# Shaping a minibinder against a Granulibacter bethesdensis protein

The target is a cytosolic protein from Granulibacter bethesdensis, or possibly one domain of it. Its binding site centres on a strand near the C-terminus, bordered by loops and a helix.

Target sequence: MHPFRTRPEMSTAPTLLHIISPEDWQNALKEGCYAPPGLEREGFIHLCTPEQLSFVLRLHYPDQDGLLLLSLSADDLSALLRWEVSEPDQPPFPHLYGALRTDHVLSIRPVTPQDRV

Starting binder, a 92-residue minibinder: PFSEEEREAYFAERRRQLRTQIKLLIGLAERLGNPRILERAKSLRRDFEYFNAGDPPFWRRIGPYEAAEAFLESMFEIIPALTAELLEESAQ

The two are predicted to dock like this:
């Protein structure tokens, strides 16, 4: 099995992000996909744009170390992607209505203190 | 599970190998004129080098050991895949 996307479906596509623990990422690699408990509970996986990242980290991940950031192509996800208002006074957030395949992940990196500013 | 010095040596060697692979990929993408793969390789280099500089040690800058390991393992997967794609596209 080959994780990570090397050839996007379109020549240019907006980047979307997802925050994940190293443990969940390792399990996703073993399974070939990522289906967190929230997917069963809510029906979708929470994604965000680069512009929304600091807001999400401050709201949902205060003071958590060791998080990873997945980069994703919106074009690869388009069939399952919906943009929905989920926070008052915030632009719509991208929600992925299905499991996230690891071969749709462009790259990962650690979350940094600068991401939180 | 090892001493701090052993962890540093382990991560230092893996980082040395990755720096070499990233440099080679960037040089090849420039020589073959593939701006899409070049941009991806430069983005990987930027992320990689952000965590290589400074004090404290590399794995402590990221946080827990597991995150540092996952980050480096991802690069050992992505860089050869991009290299293979670059060579395949240049052959078309």
């Amino acid at each position: 099995m080959h994780p990570f996307r090397t050839r996007p479906e379109m020549s240019t596509a907006p980047t979307l992000l997802h925050i994940i623990s190293p443990e969940d990422w390792q399990n996703a690699l073993k399974e070939g996909c990522y289906a967190p408990p929230g997917l069963e509970r809510e029906g979708f996986i929470h994604l965000c744009t680069p512009e929304q990242l600091s807001f999400v980290l401050r709201l949902h991940y205060p003071d958590q170390d060791g998080l990873l950031l997945l980069s994703l192509s919106a074009d690869d996800l388009s069939a399952l992607l919906r943009w929905e208002v989920s926070e008052p006074d915030q632009p719509p957030f991208p929600h992925l209505y299905g499991a996230l395949r690891t071969d749709h992940v462009l790259s990962i990196r650690p979350v940094t203190p600068q991401d939180r500013v | 599970p090892f001493s701090e010095e052993e962890r540093e040596a382990y991560f230092a060697e893996r980082r040395r190998q990755l720096r070499t692979q990233i440099k080679l990929l960037i040089g090849l993408a420039e020589r073959l004129g593939n701006p899409r793969i070049l941009e991806r390789a430069k983005s990987l280099r930027r992320d990689f080098e952000y965590f290589n500089a400074g004090d404290p040690p590399f794995w402590r800058r990221i946080g827990p050991y597991e995150a540092a390991e996952a980050f480096l393992e991802s690069m050992f997967e992505i860089i050869p895949a991009l290299t293979a794609e670059l060579l395949e596209e240049s052959a078309q």

All structures and effects here come from computation, and none from experiment.

At the start, binder helices 2, 3 and 4 meet the target's stretch from L106 to P110, with further contacts around target P22, G66, T112 and the N-terminus. Each variant changes the template, meaning the best binder so far, and is compared with it.

## Contacts along the target's strand

Problem: What do I to M at position 62, P to S at 64, F to I at 71 and E to K at 85 do to binding?

Solution: They greatly weaken predicted binding. Binder M62 still touches target P110, and I71 keeps target R109 and P110 while adding L68. However, binder S64 loses the proline's packing on target D65 and G66, and K85 leaves target R7, which may repel it. The binder shifts, and its R40 loses a hydrogen bond to the target's L106 backbone. The starting design remains the template.

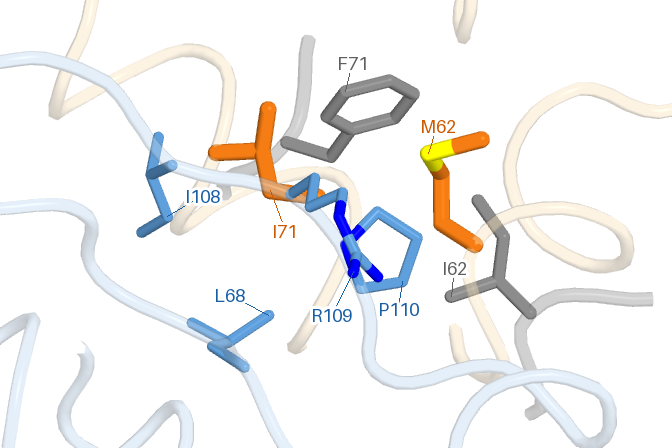
F to I at 71 and I to M at 62 near target L68, R109 and P110, with old side chains gray, new ones orange and target residues blue. Here and below, any dashes link polar atoms that lie close in one sampled model; a bond that most other predictions lack is treated as absent in the text.

Problem: Is binding lost with E to I at position 66, S to R at 74, I to L at 78 and L to F at 82?

Solution: Yes, predicted binding declines sharply, and the variant cannot be placed reliably. In the template, binder E66 meets target P22, S74 and I78 rest on target F4 and the strand, and L82 only grazes target T6. Arginine may be too bulky for the serine's place, though any of the changes could contribute.

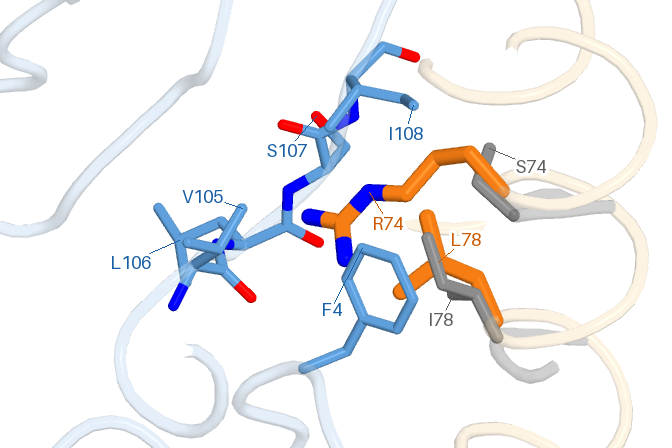
S to R at 74 and I to L at 78, overlaid on the earlier pose near target F4, S107 and I108.

Problem: Do Y to R at position 50 and E to W at 85 disrupt the binder's association with the target?

Solution: Yes, predicted association is severely disrupted, with no dependable pose. Binder Y50 originally packs on target T112, and E85 on target R7. Trading a ring for a positive charge and an acid for a bulky ring could upset either end of the interface.

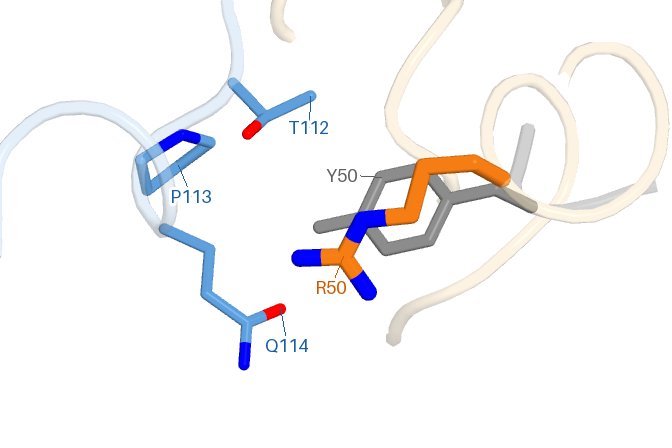
Y to R at 50, overlaid on the earlier pose near target T112, P113 and Q114.

Problem: What do F to W at position 71 and E to F at 85 do to binding?

Solution: They weaken predicted binding greatly, leaving the binder's position uncertain. In helix 4, F71 normally covers target R109 and P110, while E85 lies against target R7. Tryptophan needs more room, and phenylalanine removes a charge complementary to arginine, but their effects cannot be separated here.

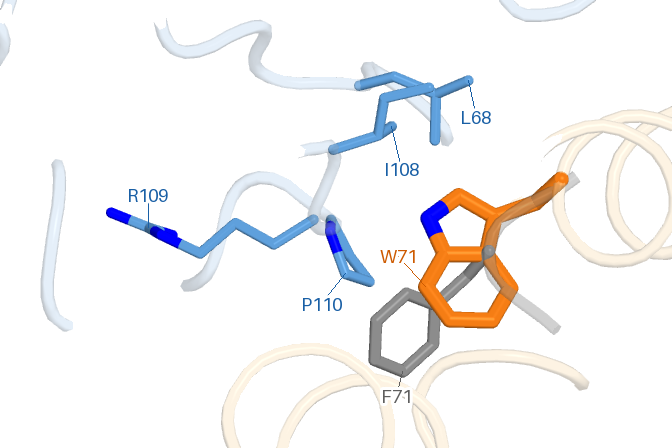
F to W at 71 beside target L68, I108, R109 and P110.

Problem: Is binding lost with L to V at position 44 and Y to L at 50?

Solution: Yes, predicted binding falls steeply. In helix 2, the shorter V44 loses a faint contact with target S107, while L50 keeps target T112 and adds P110. The binder shifts so that its F51 and I62 leave P110 and its R40 loses the bond to target L106. New contacts, including a salt bridge from binder R61 to target D65, apparently do not compensate.

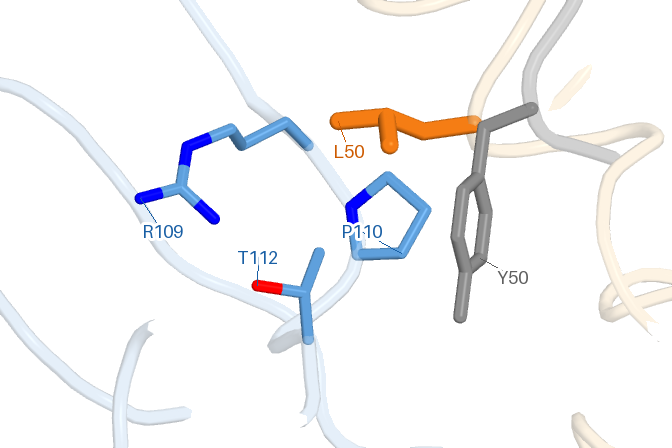
Y to L at 50 near target R109, P110 and T112, with the old binder overlaid on the new pose.

## Helix 3 and the neighbouring helices

Problem: Do I to P at position 62 and E to R at 66 disrupt association?

Solution: Yes, predicted association suffers badly, and no credible pose emerges. Binder I62 ordinarily packs on target P110, and E66 on target P22. Proline lacks a backbone hydrogen-bond donor and may distort helix 3, while arginine reverses the charge at 66.

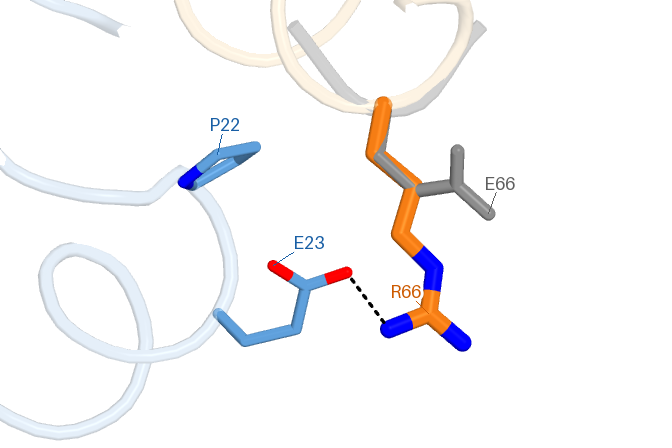
E to R at 66 near target P22 and E23.

Problem: What do I to E at position 62 and A to S at 81 do to binding?

Solution: Predicted binding becomes much weaker, with no trustworthy placement. Glutamate puts a charge where binder I62 meets the nonpolar ring of target P110, a plausible mismatch. Binder A81 only brushes target H2 and T6, so serine there seems the milder change.

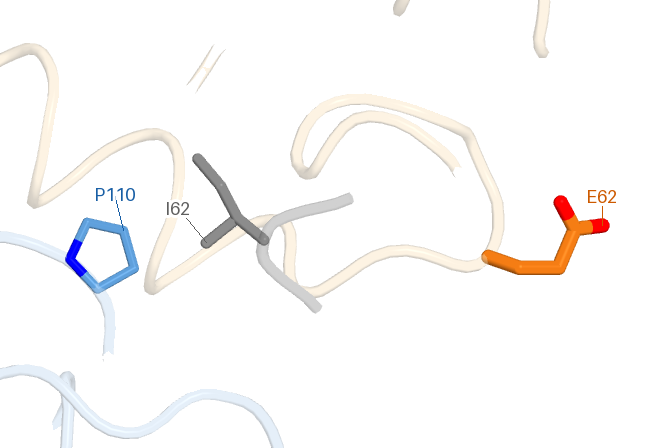
I to E at 62, overlaid on the earlier pose beside target P110.

## Helices 2 and 4 across the strand

Problem: Is binding lost with R to Y at position 40 and D to S at 47?

Solution: Yes, predicted binding drops heavily, and the pose is unresolved. In the template, binder R40 hydrogen-bonds to the backbone of target R5 and L106, and D47 lies against target R109. Tyrosine probably cannot reproduce those bonds, and serine removes a negative charge beside the target's arginine.

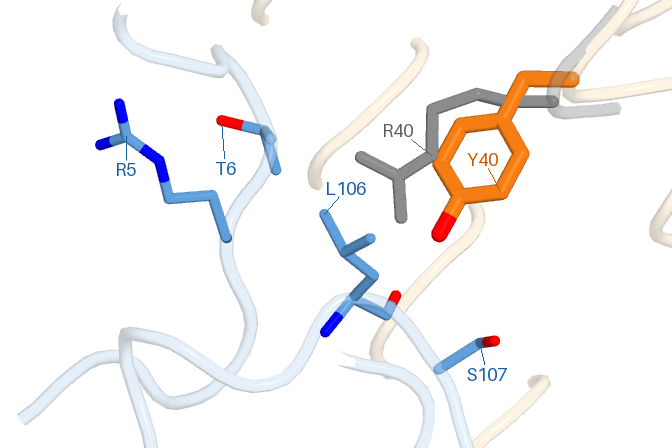
R to Y at 40, overlaid on the earlier pose near target R5, L106 and S107.

Problem: Do L to I at position 44, F to M at 71, E to N at 73 and E to Q at 85 disrupt association?

Solution: Yes, predicted association is strongly disrupted, without a reliable pose. Binder L44 and E73 originally just skim target S107 and Q26, respectively. Replacing the flat ring over target R109 and P110 with flexible methionine may matter more, as may neutralizing the acid beside target R7.

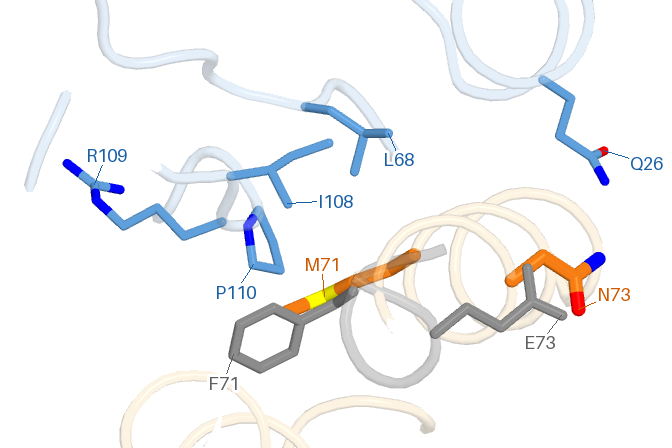
F to M at 71 and E to N at 73 near target Q26, R109 and P110.

Problem: What do D to E at position 47, F to V at 51, F to M at 71 and E to K at 77 do to binding?

Solution: They weaken predicted binding severely, and the variant finds no convincing position. Binder F51 and F71 both cover target P110 in the template, so removing both rings may leave it poorly packed. The other changes lengthen the acid facing target R109 and reverse the charge beside target F4.

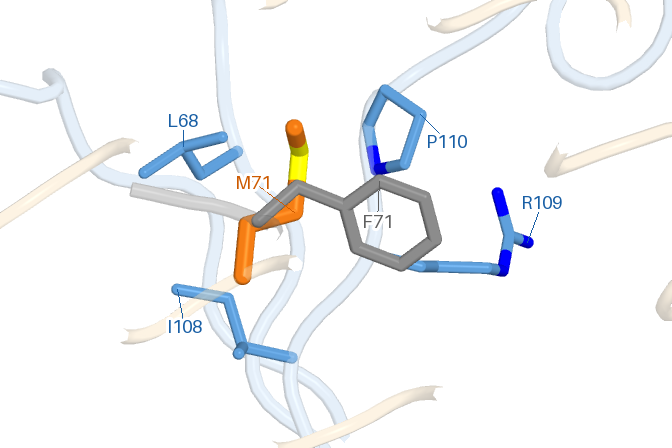
F to M at 71 beside target L68, I108, R109 and P110.

Problem: Is binding lost with L to P at position 44, D to Q at 47, F to I at 51 and I to Y at 78?

Solution: Yes, predicted binding declines greatly, and the binder cannot be located with confidence. Proline may kink helix 2, which also loses its acid beside target R109 and its ring on target P110 and T112. Tyrosine may crowd the space where binder I78 meets target F4 and S107.

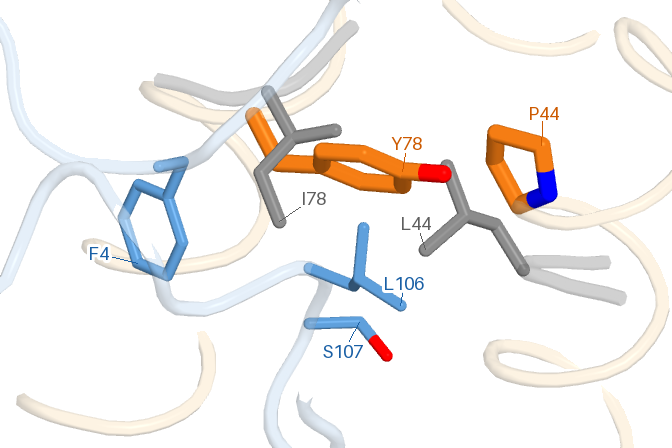
I to Y at 78 and L to P at 44, overlaid on the earlier pose near target F4, L106 and S107.

Problem: Do G to E at position 54, S to G at 74, E to A at 77 and A to R at 81 disrupt association?

Solution: No, predicted association is promoted. Where alanine hardly reached the target, binder R81 hydrogen-bonds to the backbone of target T102 and V105 and packs on D103. Arginine's long reach and hydrogen-bond donors suit exposed backbone carbonyls.

Binder G74 and A77 give up target F4 and lightly touch L29, and their small size may let helix 4 settle differently. Position 54, in a loop, makes no steady contact before or after. As the pose shifts, binder A70 gains target P22 and Q26, and binder L44 gains target S107, while binder Y50 and E66 lose their packing. No change earns sole credit, and all four enter the new template.

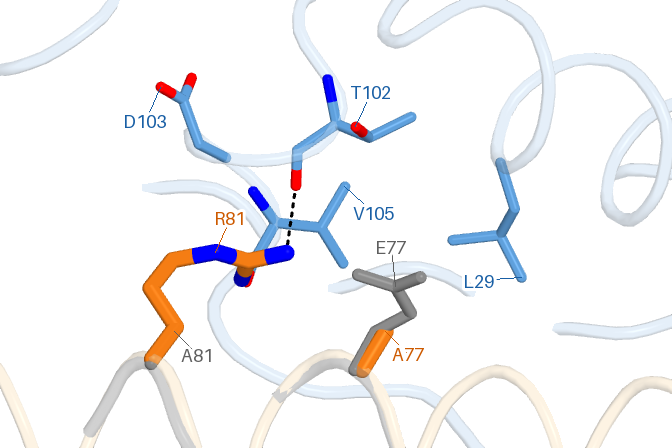
A to R at 81 and E to A at 77 near target L29, T102, D103 and V105, with the old binder overlaid on the new pose.

## Packing around target P110 and along helix 4

Problem: What do D to N at position 47, F to Y at 51, I to F at 62 and E to D at 73 do to binding?

Solution: They weaken predicted binding. Binder N47 trades packing on target R109 for a hydrogen bond to the I108 backbone, and D73 keeps a bond to target Q26 but stops packing on it. Binder Y51 exchanges target T112 for R109. Both Y51 and F62 touch target P110, but binder F71 loses it, suggesting that the larger neighbours interfere. The template stays.

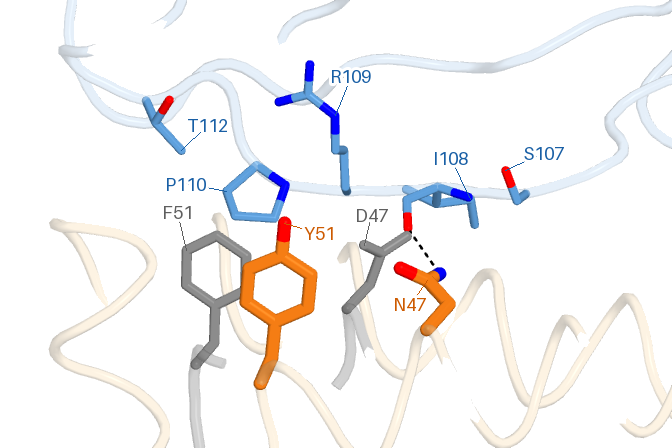
F to Y at 51 and D to N at 47 near target I108, R109, P110 and T112.

Problem: Is binding lost with S to T at position 3, I to P at 62, A to I at 67 and F to T at 71?

Solution: Yes, predicted binding is far weaker. Binder P62 leaves target P110, and the small T71 retains P110 but loses I108 and R109. Binder I67 keeps target G66 and adds P110, while position 3 stays out of steady contact. New hydrogen bonds from binder D47 and Y50 seem insufficient to offset the thinner packing.

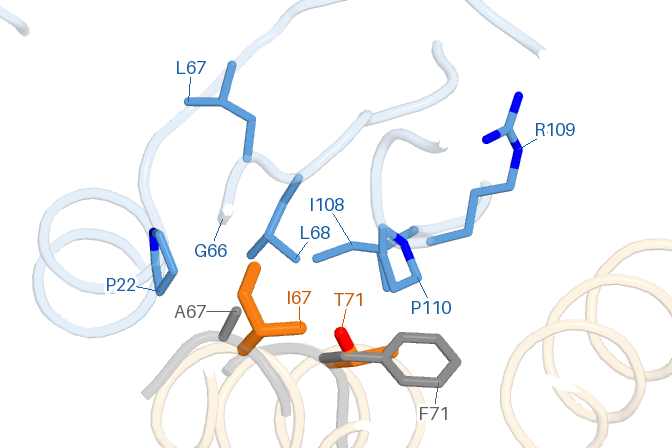
F to T at 71 and A to I at 67 near target G66, I108, R109 and P110.

Problem: Do L to A at position 44, A to S at 67, A to S at 77 and I to V at 78 disrupt association?

Solution: Yes, predicted association is heavily disrupted, with no dependable pose. In the template, binder L44 packs on target S107, and I78 spans target L106 to I108. Shortening both could leave a gap over the strand. The serines also add polarity beside target G66 and L29.

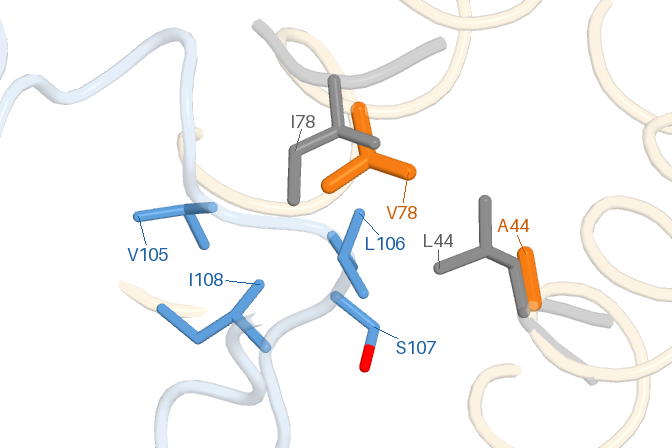
I to V at 78 and L to A at 44, overlaid on the earlier pose near target L106, S107 and I108.

Problem: What do E to D at position 73 and L to F at 82 do to binding?

Solution: They strengthen predicted binding. Binder F82 packs on target L106, a hydrophobic partner that leucine does not steadily reach. The shorter D73 keeps the hydrogen bond to target Q26 without the packing. Binder R81 gains a bond to the target's D103 backbone, though binder M75 and I78 leave target I108. Each change also appears in a weaker variant, so context seems to matter. Both join the template.

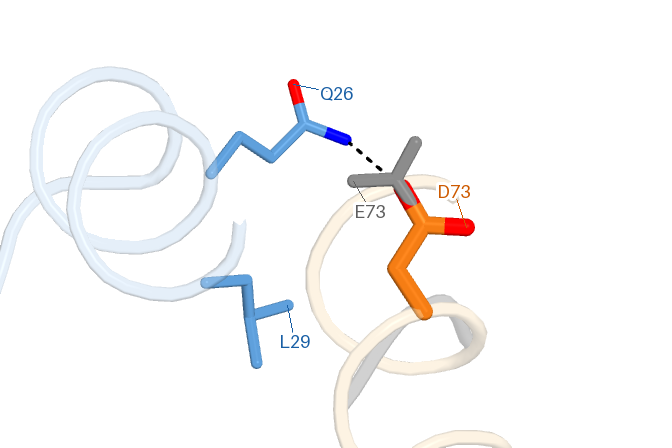
E to D at 73 near target Q26 and L29.

Problem: Is binding lost with Y to N at position 50, F to V at 51, E to A at 69 and F to W at 71?

Solution: No, predicted binding is roughly preserved. Binder N50 and V51 let go of target T112, though V51 keeps P110, and position 69 still just brushes target Q26. Binder W71 retains the packing on target I108 to P110 and adds a hydrogen bond to the I108 backbone, which its ring NH can supply. Binder F58 gains target P110 as binder I62 loses it. Gains and losses may balance, and the earlier setback with W71 evidently does not rule it out. The template is kept.

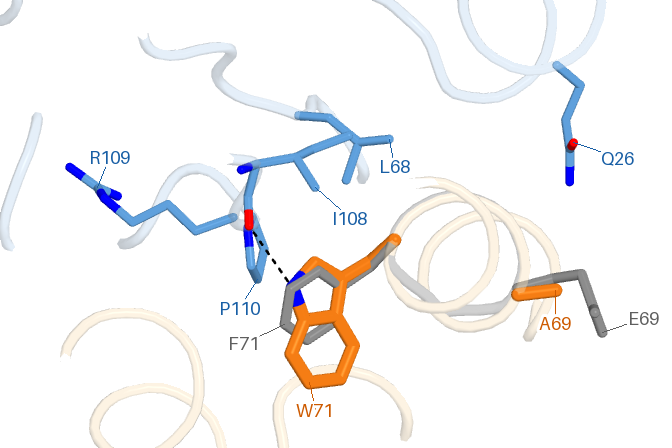
F to W at 71 and E to A at 69 near target Q26, I108, R109 and P110.

## The whole interface

The best design overall carries E54, D73, G74, A77, R81 and F82. It is predicted to bind better than the start, with a confidently modelled interface.

Final binder: PFSEEEREAYFAERRRQLRTQIKLLIGLAERLGNPRILERAKSLRRDFEYFNAEDPPFWRRIGPYEAAEAFLDGMFAIIPRFTAELLEESAQ

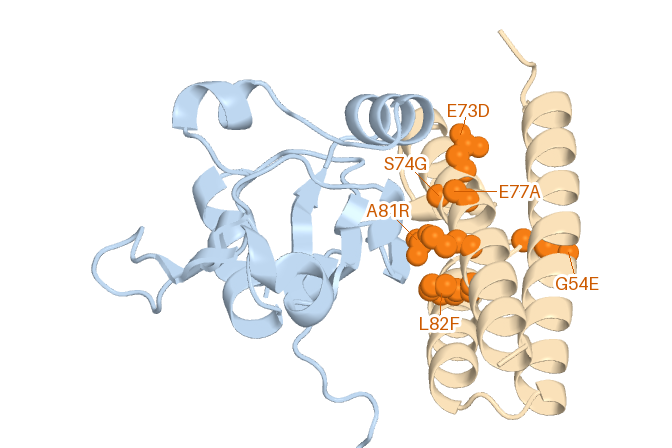
The final complex, with the target pale blue, the binder pale orange and side chains that differ from the start as orange spheres.

The predictions favor nonpolar cover over target I108 to P110: an aromatic ring at binder position 71, supported by F51 and I62, with D47 beside target R109. Tryptophan at 71 and valine at 51 appear tolerable in some company. Along the strand, they favor binder L44 and I78 on target S107, and binder R40 and F82 on target L106.

Elsewhere in helix 4, they favor arginine at 81 for the target's backbone around D103 and V105, an acid at 73 for target Q26, and small residues at 74 and 77. Compact binder residues meet the remaining patches, P64 and A67 at target G66, and A70 at target P22, W25 and Q26.

Because the changes come in groups, the cautions are inferences. The predictions disfavor proline at binder positions 44 and 62, a charge at 62, nonaromatic residues at 71, bulk at 74, and shortening 44 and 78 together.